# Recognizing the exposed loops of a PX domain with a minibinder

This site on the PX domain of human HCLS1-binding protein 3 posed a mixed chemical problem. Its loops displayed methionine, leucine and phenylalanine beside charged side chains and open backbone groups, so a binder had to cover nonpolar surface while accommodating polar neighbors.

Target sequence: GLDLTVPQHQEVRGKMMSGHVEYQILVVTRLAAFKSAKHRPEDVVQFLVSKKYSEIEEFYQKLSSRYAAASLPPLPRKVLFVGESDIRERRAVFNEILRCVSKDAELAGSPELLEFLGTRSPGA

Starting minibinder, 87 residues: GDEGFILEFFDPDADDAEEQARDFIEEYRRENTSDDLRENIRKAQAPKRSYMRDNPGDRRARRLFNFMIRELKKALAEVAAEERRAQ

Predicted complex (target, then binder):
């Protein structure tokens, strides 16, 4: 299968306390979509993908609109001032959302997920 | 310095920074309570003071902080009125 977790994050700061949080998504998988010619079918591939809240939100909205039967946990509400407790809550919810995606056969093989994780479109 | 908060919704150097803040606050108030908005207004005060103390000549930043707080107060008044009507 496919394992998706959010084990860490990084804060990127600008002036006036502006910035964003980049959530590091750990991908661990045997799926062929994530492999190159040098891999064997039984090989496990492991890599990190960096995503902002807005990118995760866009992904969530695409899945929710196209896969109406999917029962995904709700995104955390947007906050104006993102603090340490907000980041912890977001990581927990994102972990749960990605766990649900990885366990749903339709979502785990979806072109939306493959695009989100930075692999080729499956229809190419 | 700061409390460690991040203002995630806008680029303060963008020409449309005020529009970005207004748009975020409009979206935010639709899913949040007057208590949430009061907390945001409270949360904004110390960071504004700290930033302006360290950057007293940054008039643009002062205007942006003041604009954001003003928009939050306007949203608070509107949401509080909506909550009263829903009783």
């Amino acid at each position: 299968g496919l394992d998706l977790t959010v084990p860490q994050h990084q804060e990127v700061r600008g002036k006036m306390m502006s910035g964003h949080v980049e959530y590091q998504i750990l991908v661990v998988t045997r799926l062929a979509a994530f492999k190159s010619a040098k891999h064997r079918p039984e090989d496990v591939v492991q890599f990190l993908v960096s995503k902002k809240y807005s990118e995760i939100e866009e992904f969530y909205q695409k899945l929710s609109s196209r896969y109406a039967a999917a029962s995904l946990p709700p995104l955390p509400r947007k906050v104006l001032f993102v603090g340490e407790s907000d980041i912890r809550e977001r990581r927990a919810v994102f972990n749960e959302i990605l766990r649900c995606v990885s366990k749903d056969a339709e979502l785990a093989g979806s072109p939306e997920l493959l695009e989100f994780l930075g692999t080729r479109s499956p229809g190419a | 310095g700061d409390e460690g908060f991040i203002l995630e919704f806008f680029d303060p150097d963008a020409d449309d920074a005020e529009e970005q803040a207004r748009d975020f606050i409009e979206e935010y108030r639709r899913e949040n309570t007057s208590d949430d908005l009061r907390e945001n207004i409270r949360k904004a005060q110390a960071p504004k003071r700290s930033y302006m103390r360290d950057n007293p000549g940054d008039r643009r930043a002062r205007r942006l902080f003041n604009f954001m707080i003003r928009e939050l107060k306007k949203a608070l008044a509107e949401v509080a009125a909506e909550e009263r009507r829903a009783q």

The binder's N-terminal loop hydrogen bonded to the backbone of target M17, G19 and V82, while its three helices gathered around target M16, L80 and F81. Each candidate was compared with the baseline, the best design up to that point. All structures and outcomes were predicted by a model, and real binding may differ.

## F5L, D36Q and P47A

Together, F5L, D36Q and P47A left predicted affinity about the same. In the binder's second helix, Q36 reached target R77, and A47 met target M17 and F81. In its N-terminal loop, L5 lost the phenylalanine's packing against target F81 and G83, so gains and losses may have cancelled.

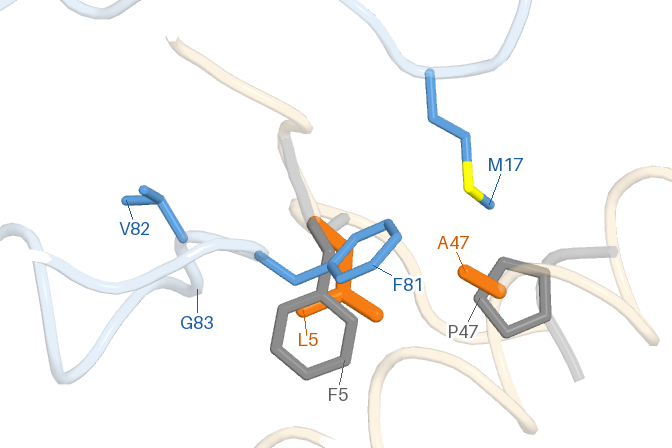
F5L and P47A beside target M17, F81, V82 and G83, with old side chains gray, new ones orange and target residues blue. Throughout, dashed lines are the polar contacts of just the one model drawn; some don't hold up in repeat predictions, and the text doesn't count them.

## P12A and N40S

The candidate with P12A and N40S was probably inferior by the score. In the binder's loop, alanine kept the proline's contact with target M16 but gave up K15 and S18. In helix 2, serine fell short of target L80. Either shortening could have contributed.

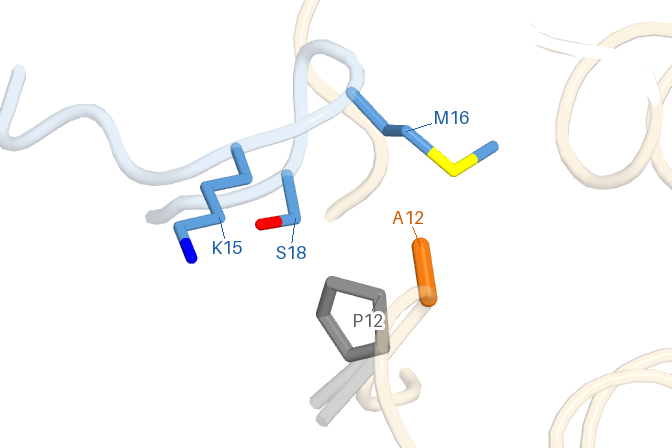
P12A near target K15, M16 and S18.

## D13E

D13E made no appreciable difference to the score. The longer loop side chain still lay against target K15 but no longer formed a salt bridge with it, suggesting that this ion pair contributed little on its own.

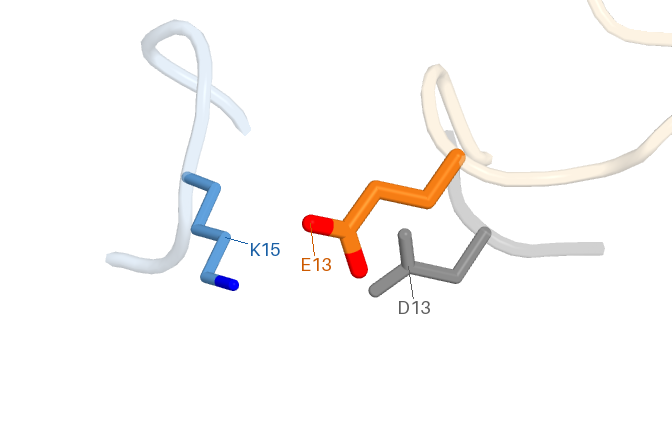
D13E beside target K15.

## G1S, F5L and D36Q

Predicted affinity held steady with G1S, F5L and D36Q. The terminal serine only grazed target E84, and Q36 stayed at the fringe of target R77. Binder L5 kept contact with target F81 while exchanging G83 for M17, apparently an even trade.

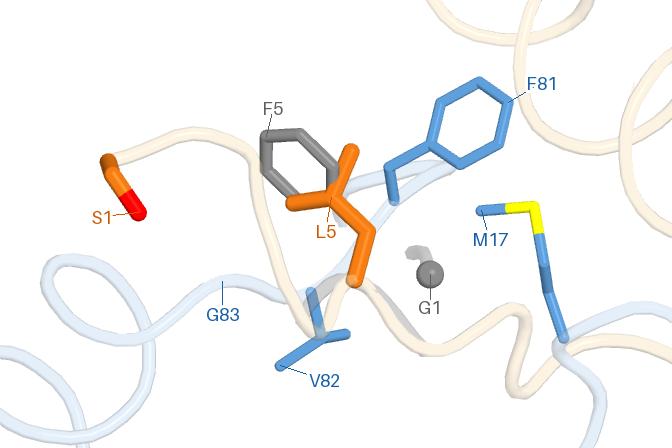
F5L and G1S, shown with target M17, F81, V82 and G83.

## P12A

On its own, P12A scored level with the baseline. Alanine again retained target M16 and released K15 and S18. This tolerance pointed to N40S, alone or in combination, as the source of the earlier probable decline.

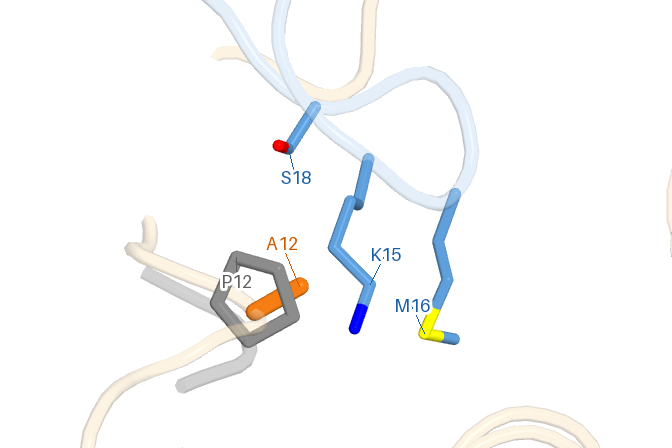
P12A alongside target K15, M16 and S18.

## K43H

With K43H, predicted affinity was essentially unchanged. Histidine in helix 2 rested against target F81, which lysine had only brushed. Binder L7 and Y28 meanwhile lost contact with target M17 and V79, respectively, perhaps offsetting the added packing.

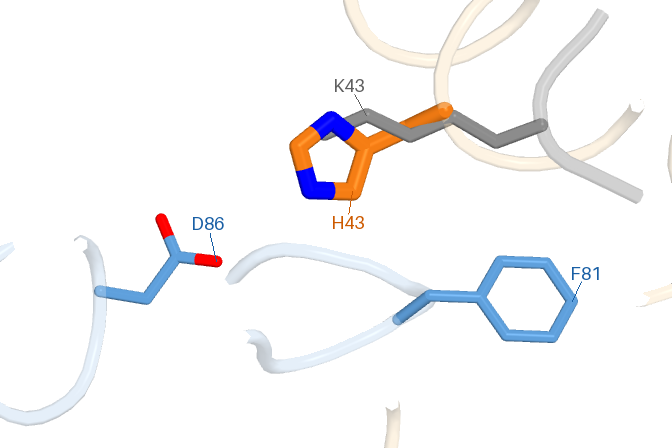
K43H near target F81 and D86.

## F5L

F5L alone was neither superior nor inferior by the score. Leucine lay against target M17 and F81, where phenylalanine had covered F81 and G83, and its backbone lost a hydrogen bond to target R13. An aromatic ring seemed dispensable here.

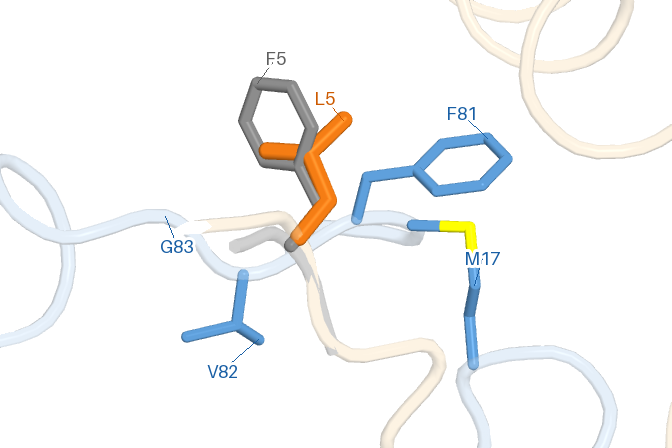
F5L beside target M17, F81, V82 and G83.

## I6N

Predicted affinity decreased with I6N. In the binder's loop, isoleucine had fitted against target E11, R13, G19 and H20. Asparagine added hydrogen bonds to target E11 and the H20 backbone but lost the R13 packing, and binder G4 and F5 lost their backbone bonds to that arginine. An amide must shed water to enter an interface, and its new bonds probably did not repay both that cost and the lost contacts.

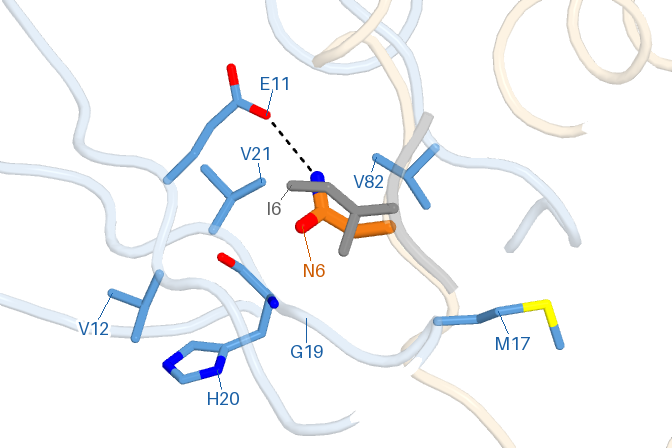
I6N among target residues including E11, G19, H20 and V82.

## F5L and D36Q

The pair F5L and D36Q was inferior by the score. Binder Q36 gained contact with target R77, but L5 left target F81, I6 left target R13 and L7 left target M17. A looser loop was a possible cause, although the contacts did not clearly explain why this pair had been tolerated alongside P47A or G1S.

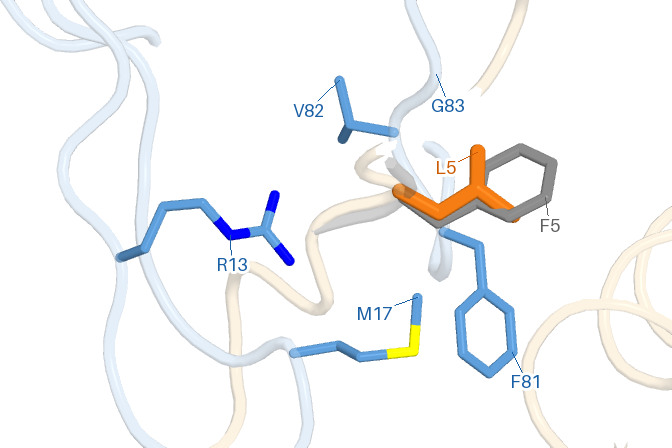
F5L with target R13, M17, F81, V82 and G83.

## F5L, P12A and D13E

Combining F5L, P12A and D13E decreased predicted affinity, although each had been neutral alone. The binder's loop lost the backbone bond from position 5 to target R13, the proline's packing against target K15 and S18, and the salt bridge to K15. Small losses along one segment plausibly added up.

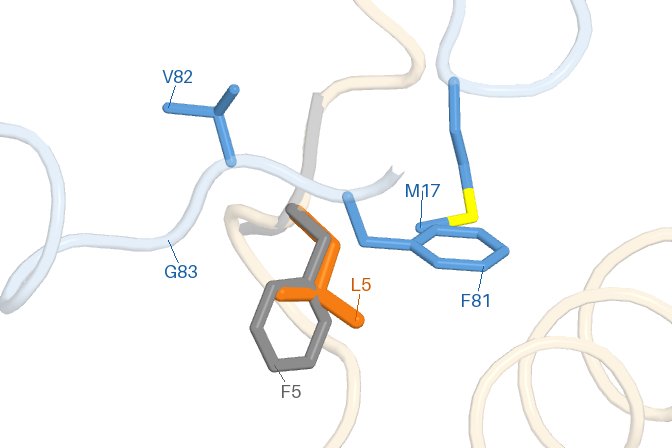
F5L near target M17, F81, V82 and G83.

## F5L, F9Q and P47A

Predicted affinity increased with F5L, F9Q and P47A, and this candidate replaced the starting design as the baseline. In the binder's loop, Q9 preserved the phenylalanine's contact with target L80 and added a hydrogen bond to the target V79 backbone, while E8 gained a backbone bond to L80. Binder L5 stayed on target F81, and A47 settled against target M17 and F81, where proline had scarcely reached M17.

Glutamine can satisfy an exposed peptide group as phenylalanine cannot, and alanine generally suits a helix better than proline. Both may have helped, but neither mutation was tested alone.

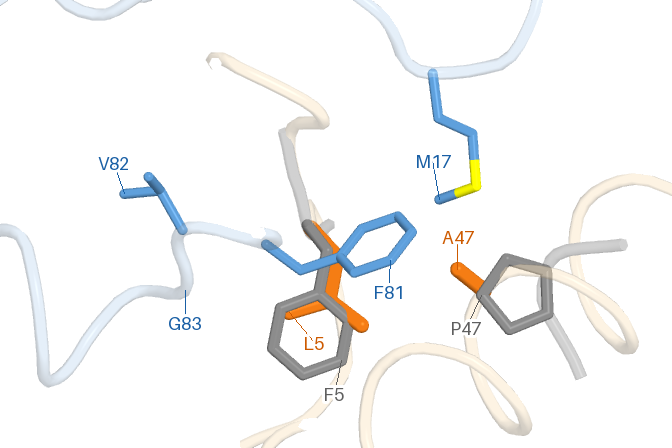
F5L and P47A with target M17, F81, V82 and G83.

## L5M

L5M brought a slight decrease in predicted affinity. The backbone bond to target R13 survived, but both binder M5 and K43 lost contact with target F81. Flexible methionine may have held this part of the loop less firmly than branched leucine.

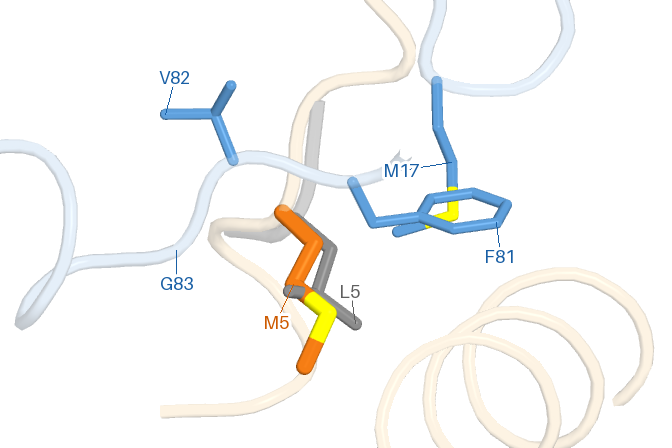
L5M beside target M17, F81, V82 and G83.

## Y28L

Y28L was superior by the score and was carried into the baseline. Tyrosine in helix 1 had only skimmed target K78 and V79, whereas leucine packed against K78, and binder E27 regained its salt bridge to that lysine. The smaller side chain may have suited the lysine's hydrocarbon stem while leaving its charged tip free to pair. The recently gained hydrogen bonds from binder E8 and Q9 disappeared, so they were apparently not essential.

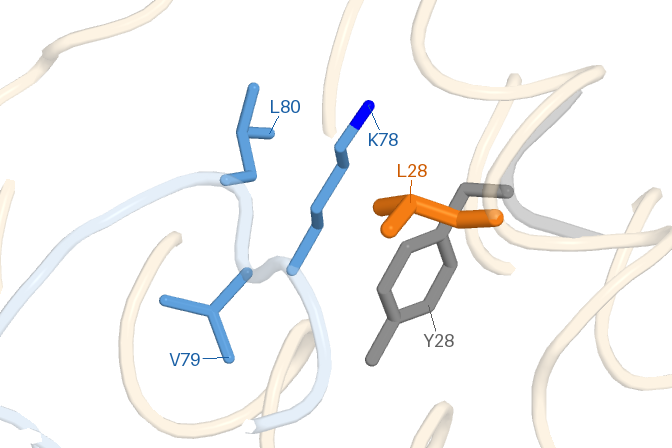
Y28L near target K78, V79 and L80.

## N32Q

The score hardly moved with N32Q. From the loop after helix 1, the longer amide reached the target K78 backbone and formed a hydrogen bond. Binder K43 lost its bond to the target F81 backbone, possibly cancelling the benefit.

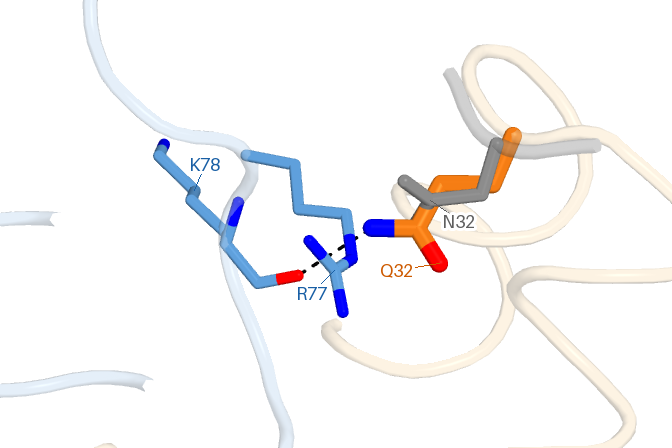
N32Q beside target R77 and K78.

## G1S

G1S left predicted affinity where it was. Neither glycine nor serine at the binder's N terminus made a lasting contact with the target in this comparison.

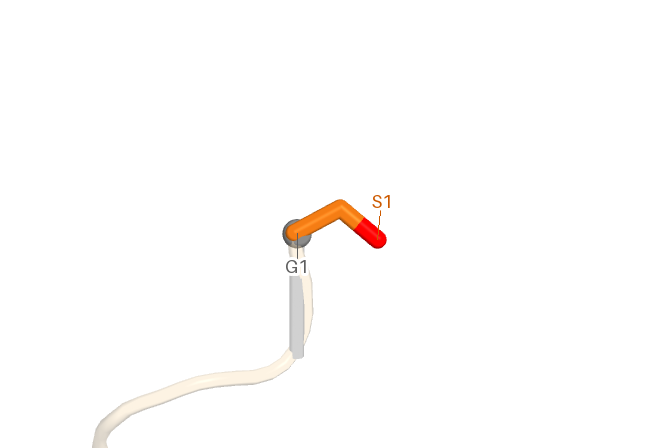
G1S, with no target residue close enough to be drawn.

## I6D, L7Y and F24Y

With I6D, L7Y and F24Y, predicted affinity decreased sharply. The binder shifted, and its loop changed register. Binder D6 formed a salt bridge with target R90 and paired with the backbone of target L80 in place of V82, abandoning the isoleucine's packing site. Binder Y7 found new hydrogen bonds to target K15, M16 and S18 but lost the backbone pairing with M17 and G19. In helix 1, Y24 kept its packing and added a bond to the target V79 backbone.

The new polar contacts apparently could not replace the original loop arrangement. No single mutation could be blamed, though the result agreed with I6N in suggesting that position 6 needed a nonpolar side chain.

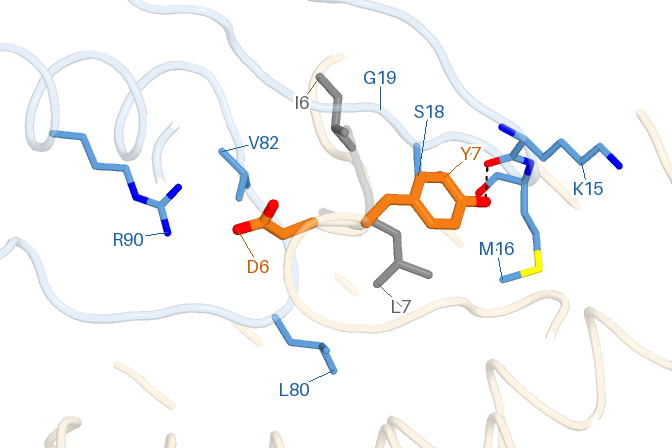
I6D and L7Y with target K15, M16, S18, G19, L80, V82 and R90, the old binder laid onto the new pose.

## I25M, D36Y and A61K

The candidate carrying I25M, D36Y and A61K proved inferior by the score. Binder M25 in helix 1 gained packing against target L80, and Y36 spread over target R77 and V79 and bonded to the K78 backbone, at the expense of the R77 salt bridge. In helix 3, K61 still touched target M16 but brought a charge near that nonpolar side chain. That mismatch may have contributed, as may the loss of contact between binder Y51 and target M17.

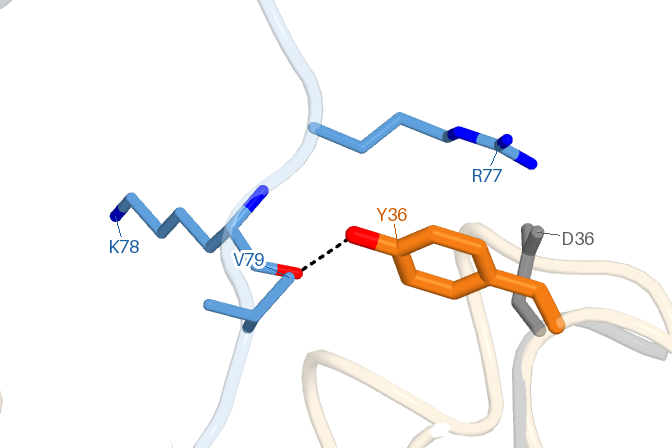
D36Y beside target R77, K78 and V79.

## D36Q and S50V

D36Q with S50V increased predicted affinity slightly, and both entered the baseline. In helix 2, glutamine replaced the salt bridge to target R77 with a hydrogen bond and packing, while valine reached target M17 from a position where serine had made no stable contact. Covering methionine with a nonpolar group was a plausible source of the gain, especially as earlier candidates with D36Q had not improved, but S50V was not tested alone.

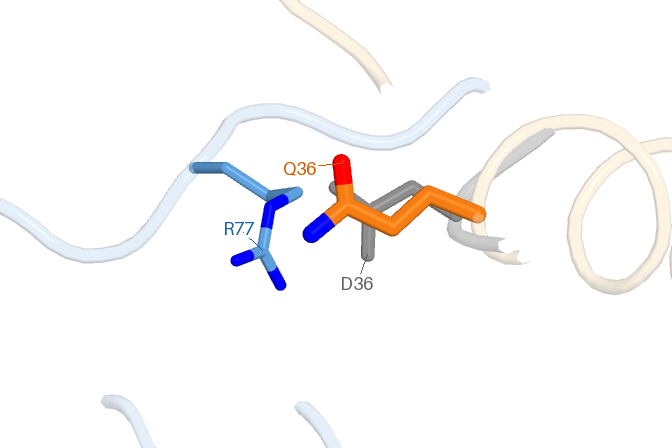
D36Q beside target R77.

## G1N

G1N was comparable to the baseline by the score and was not kept. Glycine had by now formed a backbone hydrogen bond to target E84, which asparagine only grazed. That terminal bond seemed to matter little.

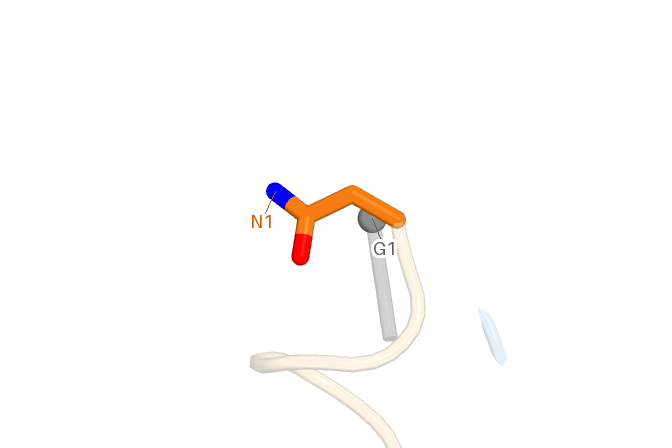
G1N, with no target residue near enough to be shown.

## The resulting design

The best design was the candidate that added D36Q and S50V to F5L, F9Q, P47A and Y28L. It was far superior to the starting design by the score, and its interface was predicted with confidence.

Final sequence: GDEGLILEQFDPDADDAEEQARDFIEELRRENTSDQLRENIRKAQAAKRVYMRDNPGDRRARRLFNFMIRELKKALAEVAAEERRAQ

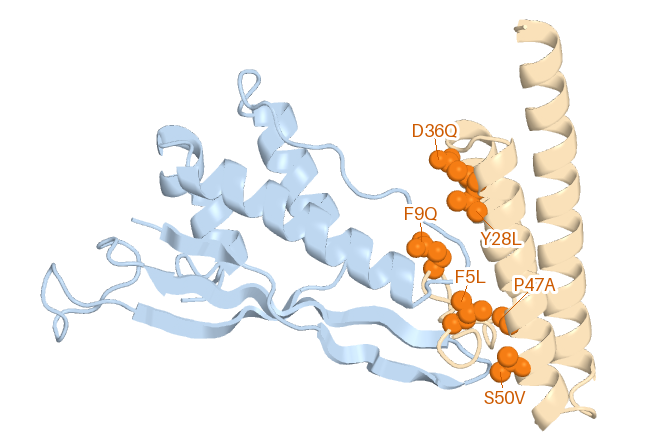
The whole final complex, with the target pale blue, the binder pale orange and side chains that differ from the start as orange spheres.

## What this target wanted from a binder

The predictions favored an N-terminal loop held in register, with binder I6 paired to the backbone of target V82, and binder L7 to that of target M17 and G19. Nonpolar side chains suited this segment, particularly isoleucine at position 6, and leucine was slightly preferred to methionine at position 5. Beside them, binder E8 formed a salt bridge with target R90.

They also favored nonpolar cover for the target's exposed loops. Binder F24, M68 and L72 surrounded target L80, binder A44, A47 and F65 met target F81, and binder Y51, A61, L64 and F65 enclosed target M16. Many of these positions were never varied, so their roles rested on modelled contacts. Compact nonpolar side chains at binder positions 47 and 50, facing target M17, accompanied increases in predicted affinity.

Near target R77 and K78, the favored design carried an acid at position 27, leucine in place of tyrosine at 28, and glutamine at 36. It also kept N40, whose amide bonded to the target L80 backbone, and carried glutamine at position 9, though without a lasting contact.

The predictions disfavored polar replacements at binder position 6, several individually tolerated losses in the same loop, and the combined enlargement of positions 25, 36 and 61. Extra hydrogen bonds brought no predicted advantage when they came at the cost of the loop's packing or backbone register.